# Designing an antibody against KhpA

The target, RNA-binding protein KhpA from an Actinomycetota bacterium: MSDEHATEMVARFARAMVEHPEEVSAVLGEDRGEPCVDLFVAEADRGQVIGRGGRGAHALRILLRAATGPRSAGGLGLRIVD

The starting antibody Fv, numbered sequentially along each chain: VH: QVQLQESGPGLVKPSETLSLTCTVSGGSNPFFDHEWGWIRQPPGKGLEWIGSILLPEVTYYNPSLKSRVTISVDTSKNQFSLKMNSMTAADTAVYYCARNDLNFEEGGVYRFQSLFDYWGQGTLVTVSS VL: QSALTQPPSVSGAPGQRVAISCTGSSANIGRGSYVHWYQQLPRTAPKLLIYGNNKRPSGVPDRFSGSQSGTSASLVITGLQPEDEADYFCQSVDRSLNAYVFGTGTKVTVL

Here is the predicted structure of the unmutated complex.
């Protein structure tokens, strides 16, 4: 499972969570030298994706973990871009 | 405060199946906000990861043990379990259950930490005739 | 072998510095495989001591520090105290095996 495939999966799940799926995109970026999924959503949809107490963002991370397993330790991150 | 407690038999005969259960109590987080693992330690020796469960159908196993290990979860009881077939004297060890907290966030970036932040007390399993 | 290599034992007098090495491979140290350290006091479960190579959980004294370079990691204890006498284990993930791996363990003795 590649980081590019995991990035695409995050975007697909985020589109299902939001009012403006056409404004969702995800790209493979970098944070402090480590790979990171940068997820873009409409401003109005940020609350839906983050969710109460970060529960939406947590669900996306569980998806990434399930796709990669233990080897994703400290590797692929998730950032919901402002 | 989350607490983990192992339960099961302390003595298993050679060739039989070990069955252990970890009961998760305390804490306010849903059971599936975390990854749950089994680790063992032969007396006087080091630690060996057996396997982990993230979701009912998402398990990860140490390749050296995969053929004889099954980890499962019972969410109605807040429990997860280990079954290990074909036990031998080499499997005598203290068995720990442990939690991996998946809610780590730093600088606006959520990252996984493949580590165990809470451990049960451990239960000694002896394999003997 | 699916274990990280550590010296079996190290010792020091109270107040001294001890260092524990953890040696692995490109599959299990570095390149997104971070090293964590656990302290195991006698007859107790392991406790997380250092995570992400060099970070301390709340409640861990700053005399414990960690580092990682290449395919090796190190735990340093400065100002050694009698209560630091324990077994210490490093741990990472082997990316090729997709498996958690622990170090062989180091017994720290306070003289």
């Amino acid at each position: 499972m590649s980081d590019e495939h995991a990035t695409e999966m995050v975007a697909r799940f985020a589109r299902a969570m939001v009012e403006h799926p056409e404004e969702v995109s995800a790209v493979l970026g970098e944070d402090r030298g480590e790979p990171c999924v940068d997820l873009f959503v409409a401003e109005a949809d940020r609350g839906q994706v983050i969710g109460r107490g970060g529960r939406g963002a947590h669900a996306l991370r569980i998806l990434l973990r399930a796709a990669t397993g233990p080897r994703s330790a400290g590797g692929l991150g998730l950032r919901i871009v402002d | 405060q989350v607490q983990l407690q192992e339960s099961g038999p302390g003595l298993v005969k050679p060739s039989e199946t070990l069955s252990l259960t970890c009961t998760v109590s305390g804490g306010s987080n849903p059971f599936f906000d975390h990854e749950w693992g089994w680790i063992r330690q032969p007396p006087g020796k080091g630690l060996e990861w057996i396997g982990s469960i993230l979701l009912p159908e998402v398990t990860y196993y140490n390749p050296s043990l995969k053929s004889r290990v099954t980890i499962s979860v019972d969410t109605s009881k807040n429990q997860f379990s280990l079954k290990m077939n074909s036990m031998t004297a080499a499997d005598t060890a203290v068995y720990y259950c442990a939690r991996n907290d998946l809610n780590f966030e730093e600088g606006g970036v959520y990252r996984f930490q493949s580590l165990f932040d809470y451990w049960g007390q451990g239960t000694l399993v002896t394999v003997s005739s | 072998q699916s274990a990280l290599t550590q010296p079996p034992s190290v010792s020091g007098a109270p107040g001294q510095r001890v260092a524990i090495s953890c040696t692995g491979s490109s599959a299990n140290i570095g390149r997104g495989s971070y090293v964590h350290w656990y302290q195991q006091l006698p007859r107790t479960a392991p406790k997380l001591l250092i995570y992400g190579n060099n970070k301390r959980p709340s409640g861990v004294p700053d005399r414990f520090s960690g580092s990682q370079s290449g395919t090796s990691a190190s735990l340093v204890i400065t100002g050694l105290q009698p209560e630091d006498e324990a077994d210490y284990f490093c741990q990472s993930v082997d990316r090729s095996l997709n498996a958690y791996v622990f170090g062989t363990g180091t017994k720290v003795t306070v003289l």

All structures and binding outcomes here were computed, not measured.

## CDR-H2 and CDR-H3

Applied to the starting design, aspartate in place of heavy-chain Tyr60 and tyrosine in place of heavy-chain Arg111 strongly disfavored predicted binding. Tyr60 had rested against target Gly69 and Pro70, while Arg111 had formed a salt bridge with target Asp31 and hydrogen bonds to the target backbone. The mutant could not be placed reliably, so its contacts were unknown.

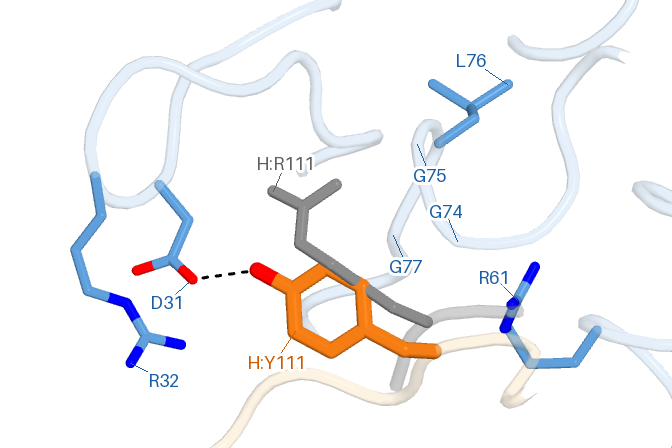
Tyrosine in place of heavy-chain Arg111 near target Asp31, Arg32 and Gly75, with the old side chain gray, the new one orange and target residues blue. Here and below, any dashes link polar atoms that lie close in one sampled model; the text counts only contacts that most of the models share.

Glutamate in place of heavy-chain Asn103, again with tyrosine in place of heavy-chain Arg111, compromised predicted affinity. Asn103 had hydrogen-bonded to target His58 and Arg61, whereas glutamate only grazed Arg61. Tyr111 lay against target Gly77 but, being uncharged, could not replace the salt bridge.

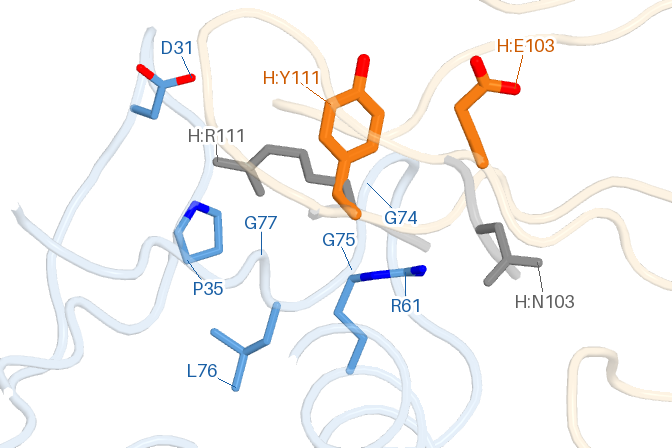
Heavy-chain Tyr111 and Glu103, with target Asp31, Arg61 and Gly77.

With isoleucine in place of heavy-chain Leu54, glycine in place of heavy-chain Asn103 and leucine in place of heavy-chain Phe112, binding was expected to strengthen greatly. Ile54 added target Ile62 to its contacts with Arg65 and Ala66. Leu112 reached target Ser72, and its backbone hydrogen bonding moved from target Gly74 to the strand residue Leu76. Gly103 gave up asparagine's hydrogen bonds, so a closer nonpolar fit may have outweighed them. All three mutations entered the running best.

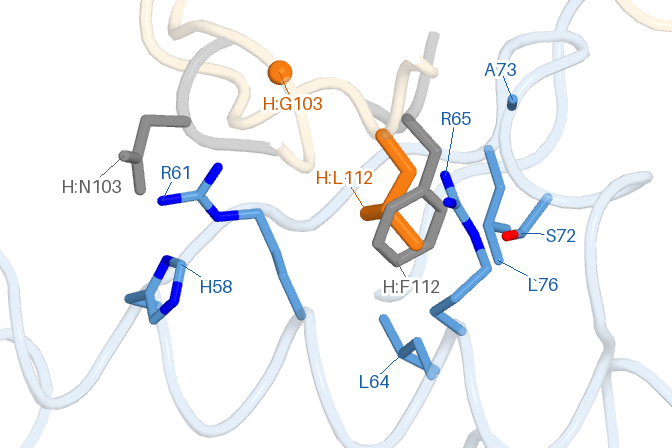
Heavy-chain Leu112 and Gly103, with target His58, Arg61, Leu64, Ser72 and Leu76.

The model suggested that threonine in place of heavy-chain Ile54, methionine in place of heavy-chain Tyr60 and histidine in place of light-chain Arg31 greatly loosened binding. The smaller, polar Thr54 surrendered most of isoleucine's contact with the target helix. Met60 still touched target Pro70 but lacked the hydroxyl for tyrosine's hydrogen bonds to the backbone of target Ala66 and Gly69. His31 lost an already faint contact.

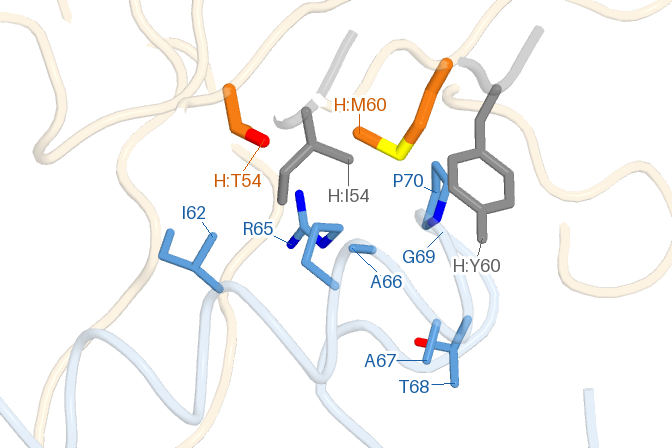
Heavy-chain Met60 and Thr54, with target Ile62, Ala66, Gly69 and Pro70.

## CDR-H3 and the neighboring light-chain loops

Applied to the running best, isoleucine in place of heavy-chain Asn100 and glutamate in place of heavy-chain Gly107 favored predicted binding. Position 100 only brushed target Arg65 before and after. Glu107 formed a salt bridge with Arg32 in a target loop, where glycine had made no lasting contact. That was the visible gain, though its share of the effect was not isolated. Both mutations were kept.

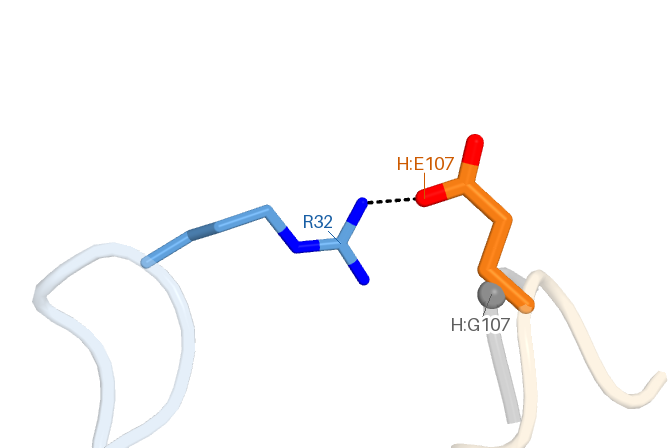
Glutamate in place of heavy-chain Gly107, with target Arg32.

Three heavy-chain mutations, tyrosine in place of Leu102, glutamate in place of Gly103 and glutamine in place of Arg111, severely compromised predicted affinity. Leu102 had nestled against target Arg61, Ile62 and Arg65, but the bulkier tyrosine found no steady contact. Glu103 lost glycine's backbone hydrogen bond to target Arg61, and neutral Gln111 lost the salt bridge to target Asp31.

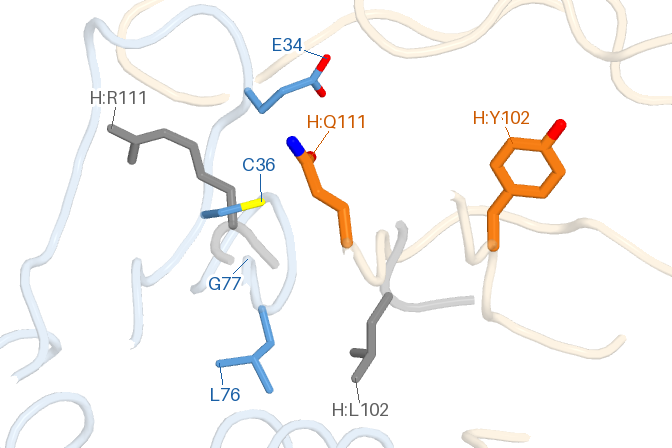
Heavy-chain Gln111 and Tyr102, with target Glu34, Cys36, Leu76 and Gly77 and the old binder laid onto the new pose.

With alanine in place of heavy-chain Gly103, glycine in place of light-chain Ser33 and aspartate in place of light-chain Asn98, binding was expected to weaken sharply. Even alanine at 103 lost the backbone bond to target Arg61, suggesting that glycine's flexibility mattered. Gly33 lost a faint contact with target Gly74. Asp98 kept a hydrogen bond to the backbone of target Arg71 but lost the one to Thr68, perhaps because aspartate lacks asparagine's amide donor.

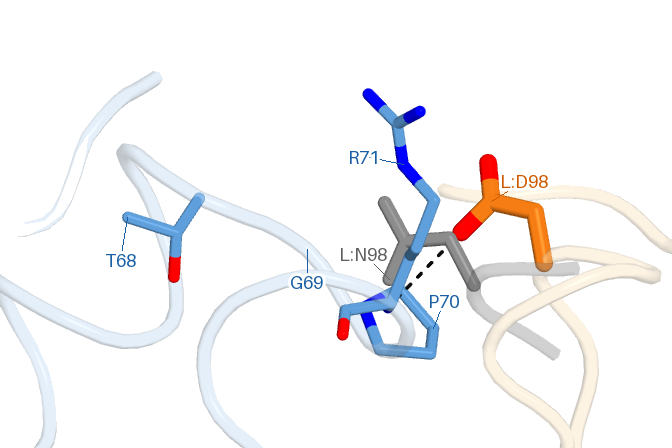
Aspartate in place of light-chain Asn98, with target Thr68, Pro70 and Arg71.

The modeled complex suggested that glutamine in place of heavy-chain Leu102 and histidine in place of light-chain Arg31 loosened binding. Gln102 gained a backbone hydrogen bond to target Arg65, but its side chain leaned only on Ile62. His31 stayed peripheral, so reduced nonpolar contact at 102 was the likelier cause.

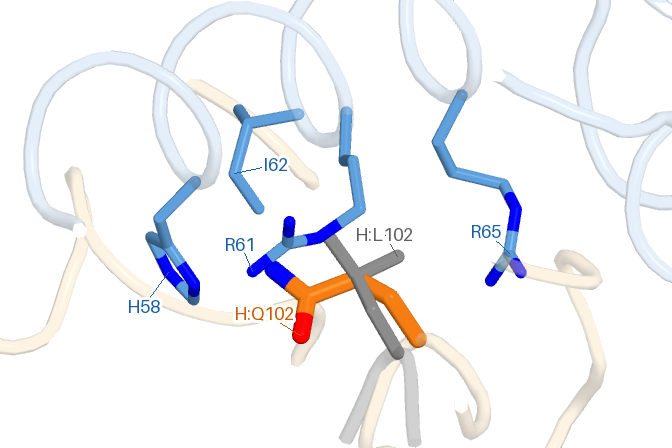
Glutamine in place of heavy-chain Leu102, with target Arg61, Ile62 and Arg65.

Applied to the running best, glutamine in place of heavy-chain Phe104 and histidine in place of heavy-chain Val109 strongly disfavored predicted binding. Gln104 lost a slight contact with target Arg61. His109 gained a hydrogen bond to target Asp31 but left target Gly77, and heavy-chain Leu112 lost its backbone pairing with target Leu76. The larger ring may have unsettled the loop along the target strand.

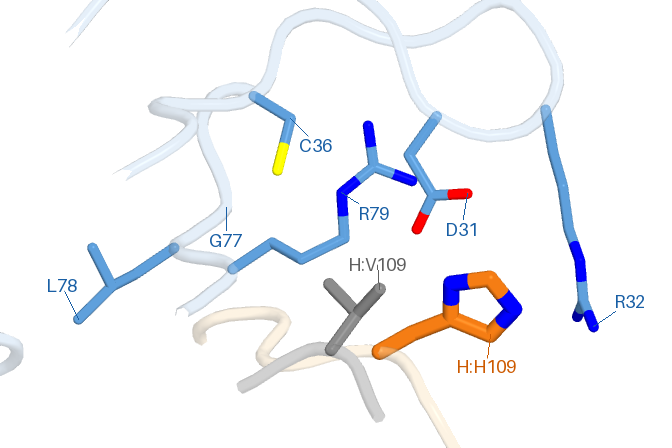
Histidine in place of heavy-chain Val109, with target Asp31, Arg32 and Gly77.

## CDR-L1, CDR-L3 and the heavy-chain loops

Isoleucine in place of heavy-chain Phe32 and alanine in place of light-chain Arg31 left predicted affinity about the same. Both sat at the rim: position 32 skimmed target Ile62 either way, and alanine lost only marginal contacts with target Glu34 and Gly74. Neither mutation was kept.

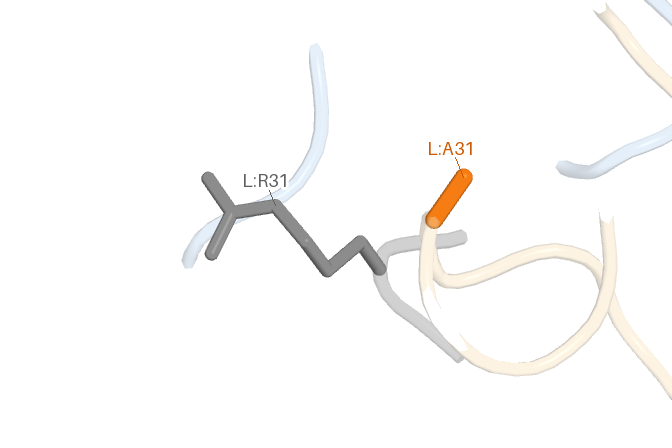
Alanine in place of light-chain Arg31, with the old binder laid onto the new pose and no target residue close enough to draw.

With threonine in place of light-chain Val93 and lysine in place of light-chain Arg95, binding was expected to strengthen. Valine had lain against target Pro70 and Ala73. Threonine, similar in size but carrying a hydroxyl, hydrogen-bonded to the Ala73 backbone and touched target Arg71 and Gly74. Lys95 kept arginine's contact with target Gly74 and added a salt bridge to target Glu34. Both joined the running best.

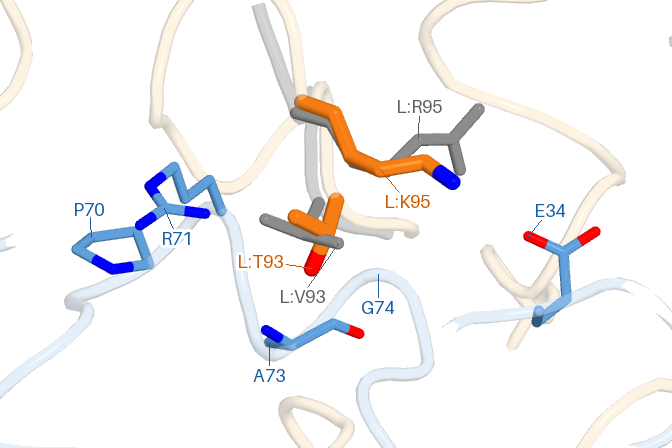
Light-chain Thr93 and Lys95, with target Glu34, Arg71, Ala73 and Gly74.

The model suggested that isoleucine in place of heavy-chain Arg111 and arginine in place of light-chain Thr93 greatly loosened binding. Ile111 lost arginine's polar bonds and touched only target Arg79. Arg93 brought a positive charge close to target Arg65, probably causing repulsion, and the whole pose shifted.

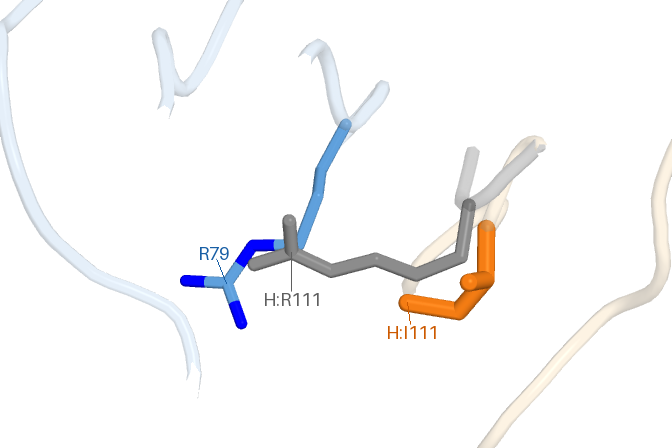
Isoleucine in place of heavy-chain Arg111, with target Arg79 and the old binder laid onto the new pose.

## The loops around the target helix and strands

Applied to the running best, threonine in place of heavy-chain Ile54, arginine in place of heavy-chain Leu102 and glycine in place of heavy-chain Tyr110 strongly disfavored predicted binding. No dependable pose emerged. Ile54 and Leu102 had both covered target Ile62, while Tyr110 had lain against target Arg61 and paired with the backbone of target Leu78. Arginine at 102 would presumably also have faced repulsion from the helix's arginines.

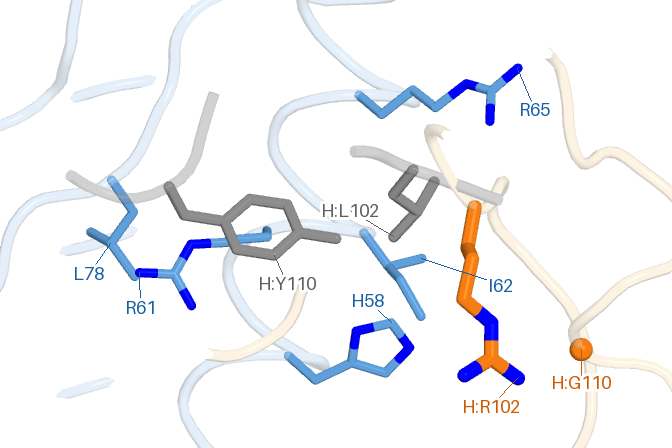
Heavy-chain Arg102 and Gly110, with target Arg61, Ile62, Arg65 and Leu78.

Leucine in place of heavy-chain Phe32 and tryptophan in place of heavy-chain Glu107 largely spared predicted affinity. Leu32 remained marginal. Trp107 lay against target Arg32 without a salt bridge, and light-chain Lys95 lost its bridge to target Glu34. Neither charge pair therefore seemed essential, perhaps because an aromatic ring can also suit arginine. The running best stood.

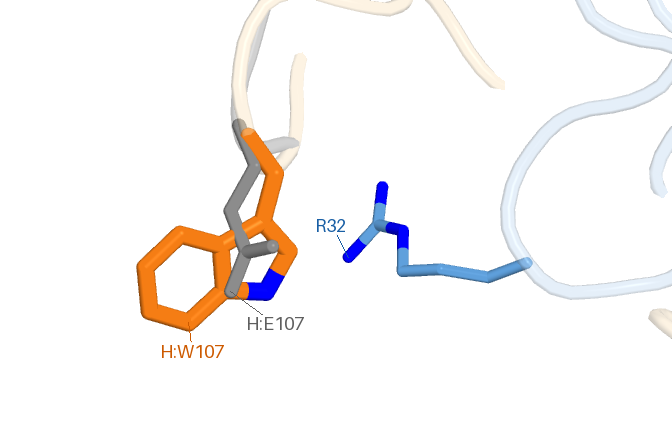
Tryptophan in place of heavy-chain Glu107, with target Arg32.

With leucine in place of heavy-chain Val58 and glutamate in place of light-chain Arg31, binding was expected to weaken sharply. Both kept their contacts, with target Ala66 and faintly with target Glu34 and Gly74 respectively, which left the loss poorly explained. Nearby heavy-chain Trp49, Ile54 and Leu55 did lose contacts, so the longer leucine may have displaced them. Glu31 also set a negative charge near target Glu34.

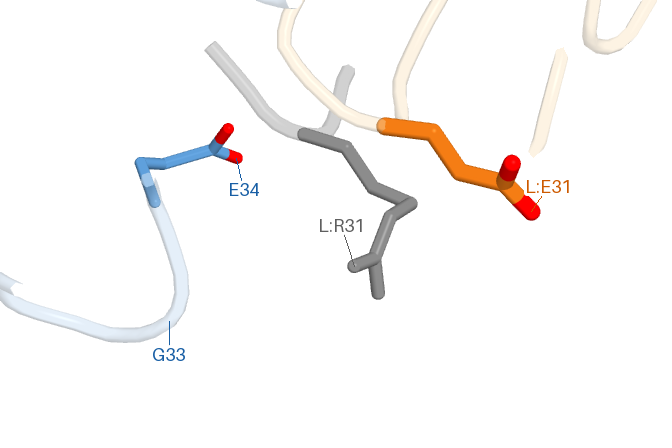
Glutamate in place of light-chain Arg31, with target Gly33 and Glu34.

The modeled complex suggested that three heavy-chain mutations, tryptophan in place of Val58, glutamine in place of Leu102 and isoleucine in place of Ser114, greatly loosened binding. Trp58 still met target Ala66, Gln102 only grazed target Arg61, and Ile114 remained marginal. The pose shifted, and heavy-chain Trp49 and Leu55 again lost contact, consistent with crowding at position 58.

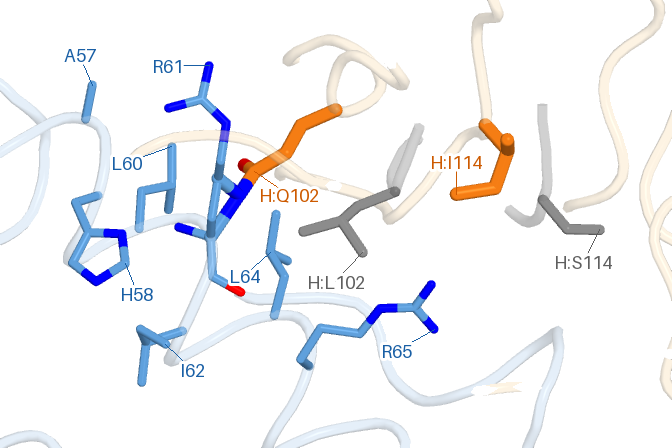
Heavy-chain Gln102 and Ile114, with target Arg61, Ile62 and Arg65.

Applied to the running best, serine in place of heavy-chain Asp33, isoleucine in place of heavy-chain Leu112 and phenylalanine in place of light-chain Tyr100 strongly disfavored predicted binding. Ser33 kept the backbone bond to target His58. Ile112, branched closer to its backbone, lost the pairing with target Gly75. Phe100 lacked the hydroxyl that had bonded to target Arg65, and heavy-chain Leu102 and Gln113 also lost hydrogen bonds to that arginine.

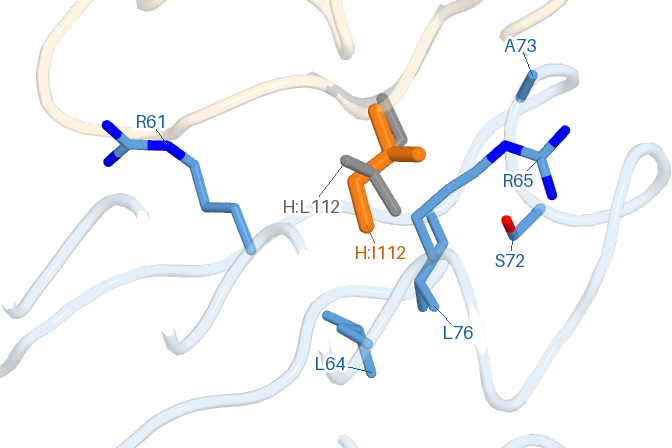
Isoleucine in place of heavy-chain Leu112, with target Leu64, Arg65, Ser72 and Leu76.

Proline in place of both heavy-chain Asp33 and heavy-chain Arg111, with arginine in place of light-chain Thr93, severely compromised predicted affinity. Pro33 traded its backbone bond to target His58 for nonpolar contact with the helix. Pro111 bonded to target Arg61 through its backbone but abandoned target Asp31. Arg93 again approached target Arg65, and the pose shifted.

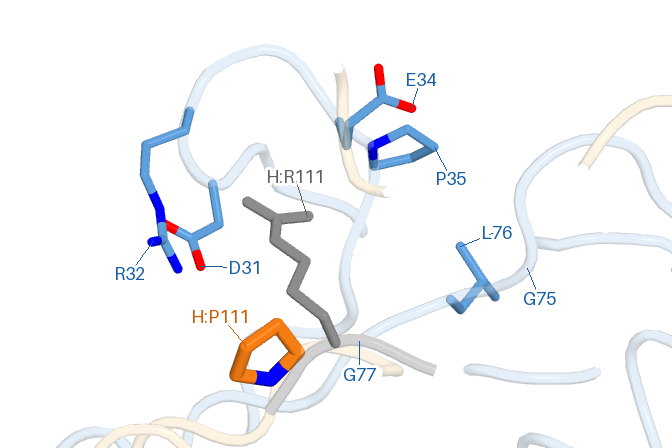
Proline in place of heavy-chain Arg111, with target Asp31, Arg32 and Gly75.

## The whole interface

The overall best design carried heavy-chain Ile54, Ile100, Gly103, Glu107 and Leu112 and light-chain Thr93 and Lys95. It had a confidently modeled interface and was predicted to bind far better than the start.

Its sequence: VH: QVQLQESGPGLVKPSETLSLTCTVSGGSNPFFDHEWGWIRQPPGKGLEWIGSIILPEVTYYNPSLKSRVTISVDTSKNQFSLKMNSMTAADTAVYYCARIDLGFEEEGVYRLQSLFDYWGQGTLVTVSS VL: QSALTQPPSVSGAPGQRVAISCTGSSANIGRGSYVHWYQQLPRTAPKLLIYGNNKRPSGVPDRFSGSQSGTSASLVITGLQPEDEADYFCQSTDKSLNAYVFGTGTKVTVL

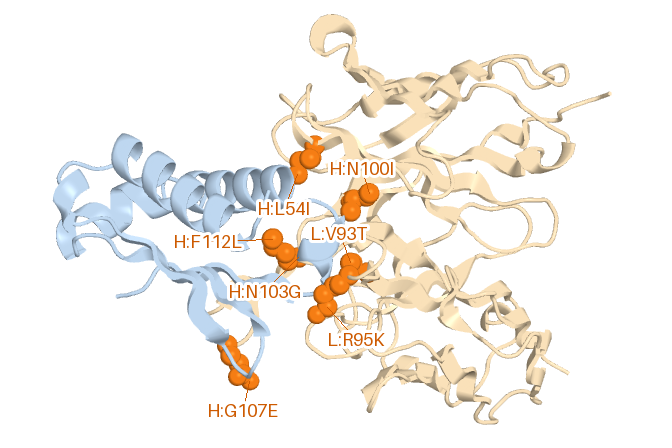
The whole final complex, with the target pale blue, the binder pale orange and side chains that differ from the start as orange spheres.

Because every mutant combined mutations, lessons about single positions remained inferences. Along the target helix, the predictions favored aliphatic side chains at heavy-chain 54, 102 and 112, a compact valine at 58, tyrosine at 60 and glycine at 103. Target Arg65 was best served by polar partners, including heavy-chain Glu35 and the hydroxyl of light-chain Tyr100.

Along the target strands, they favored heavy-chain Val109, backbone pairing through heavy-chain Tyr110 and Leu112, and heavy-chain Arg111 facing target Asp31; every mutant that replaced this arginine fared worse. Light-chain 93 suited a small hydrogen bonder, and light-chain Asn98 and Lys95 sat beside it in the best design. Heavy-chain 107 accepted glutamate or tryptophan, and heavy-chain 32 tolerated other nonpolar residues.

The predictions argued against positive charge near target Arg65, polar replacements over target Ile62, extra bulk at heavy-chain 58, and changes that disturbed the pairing of CDR-H3 with the target strand.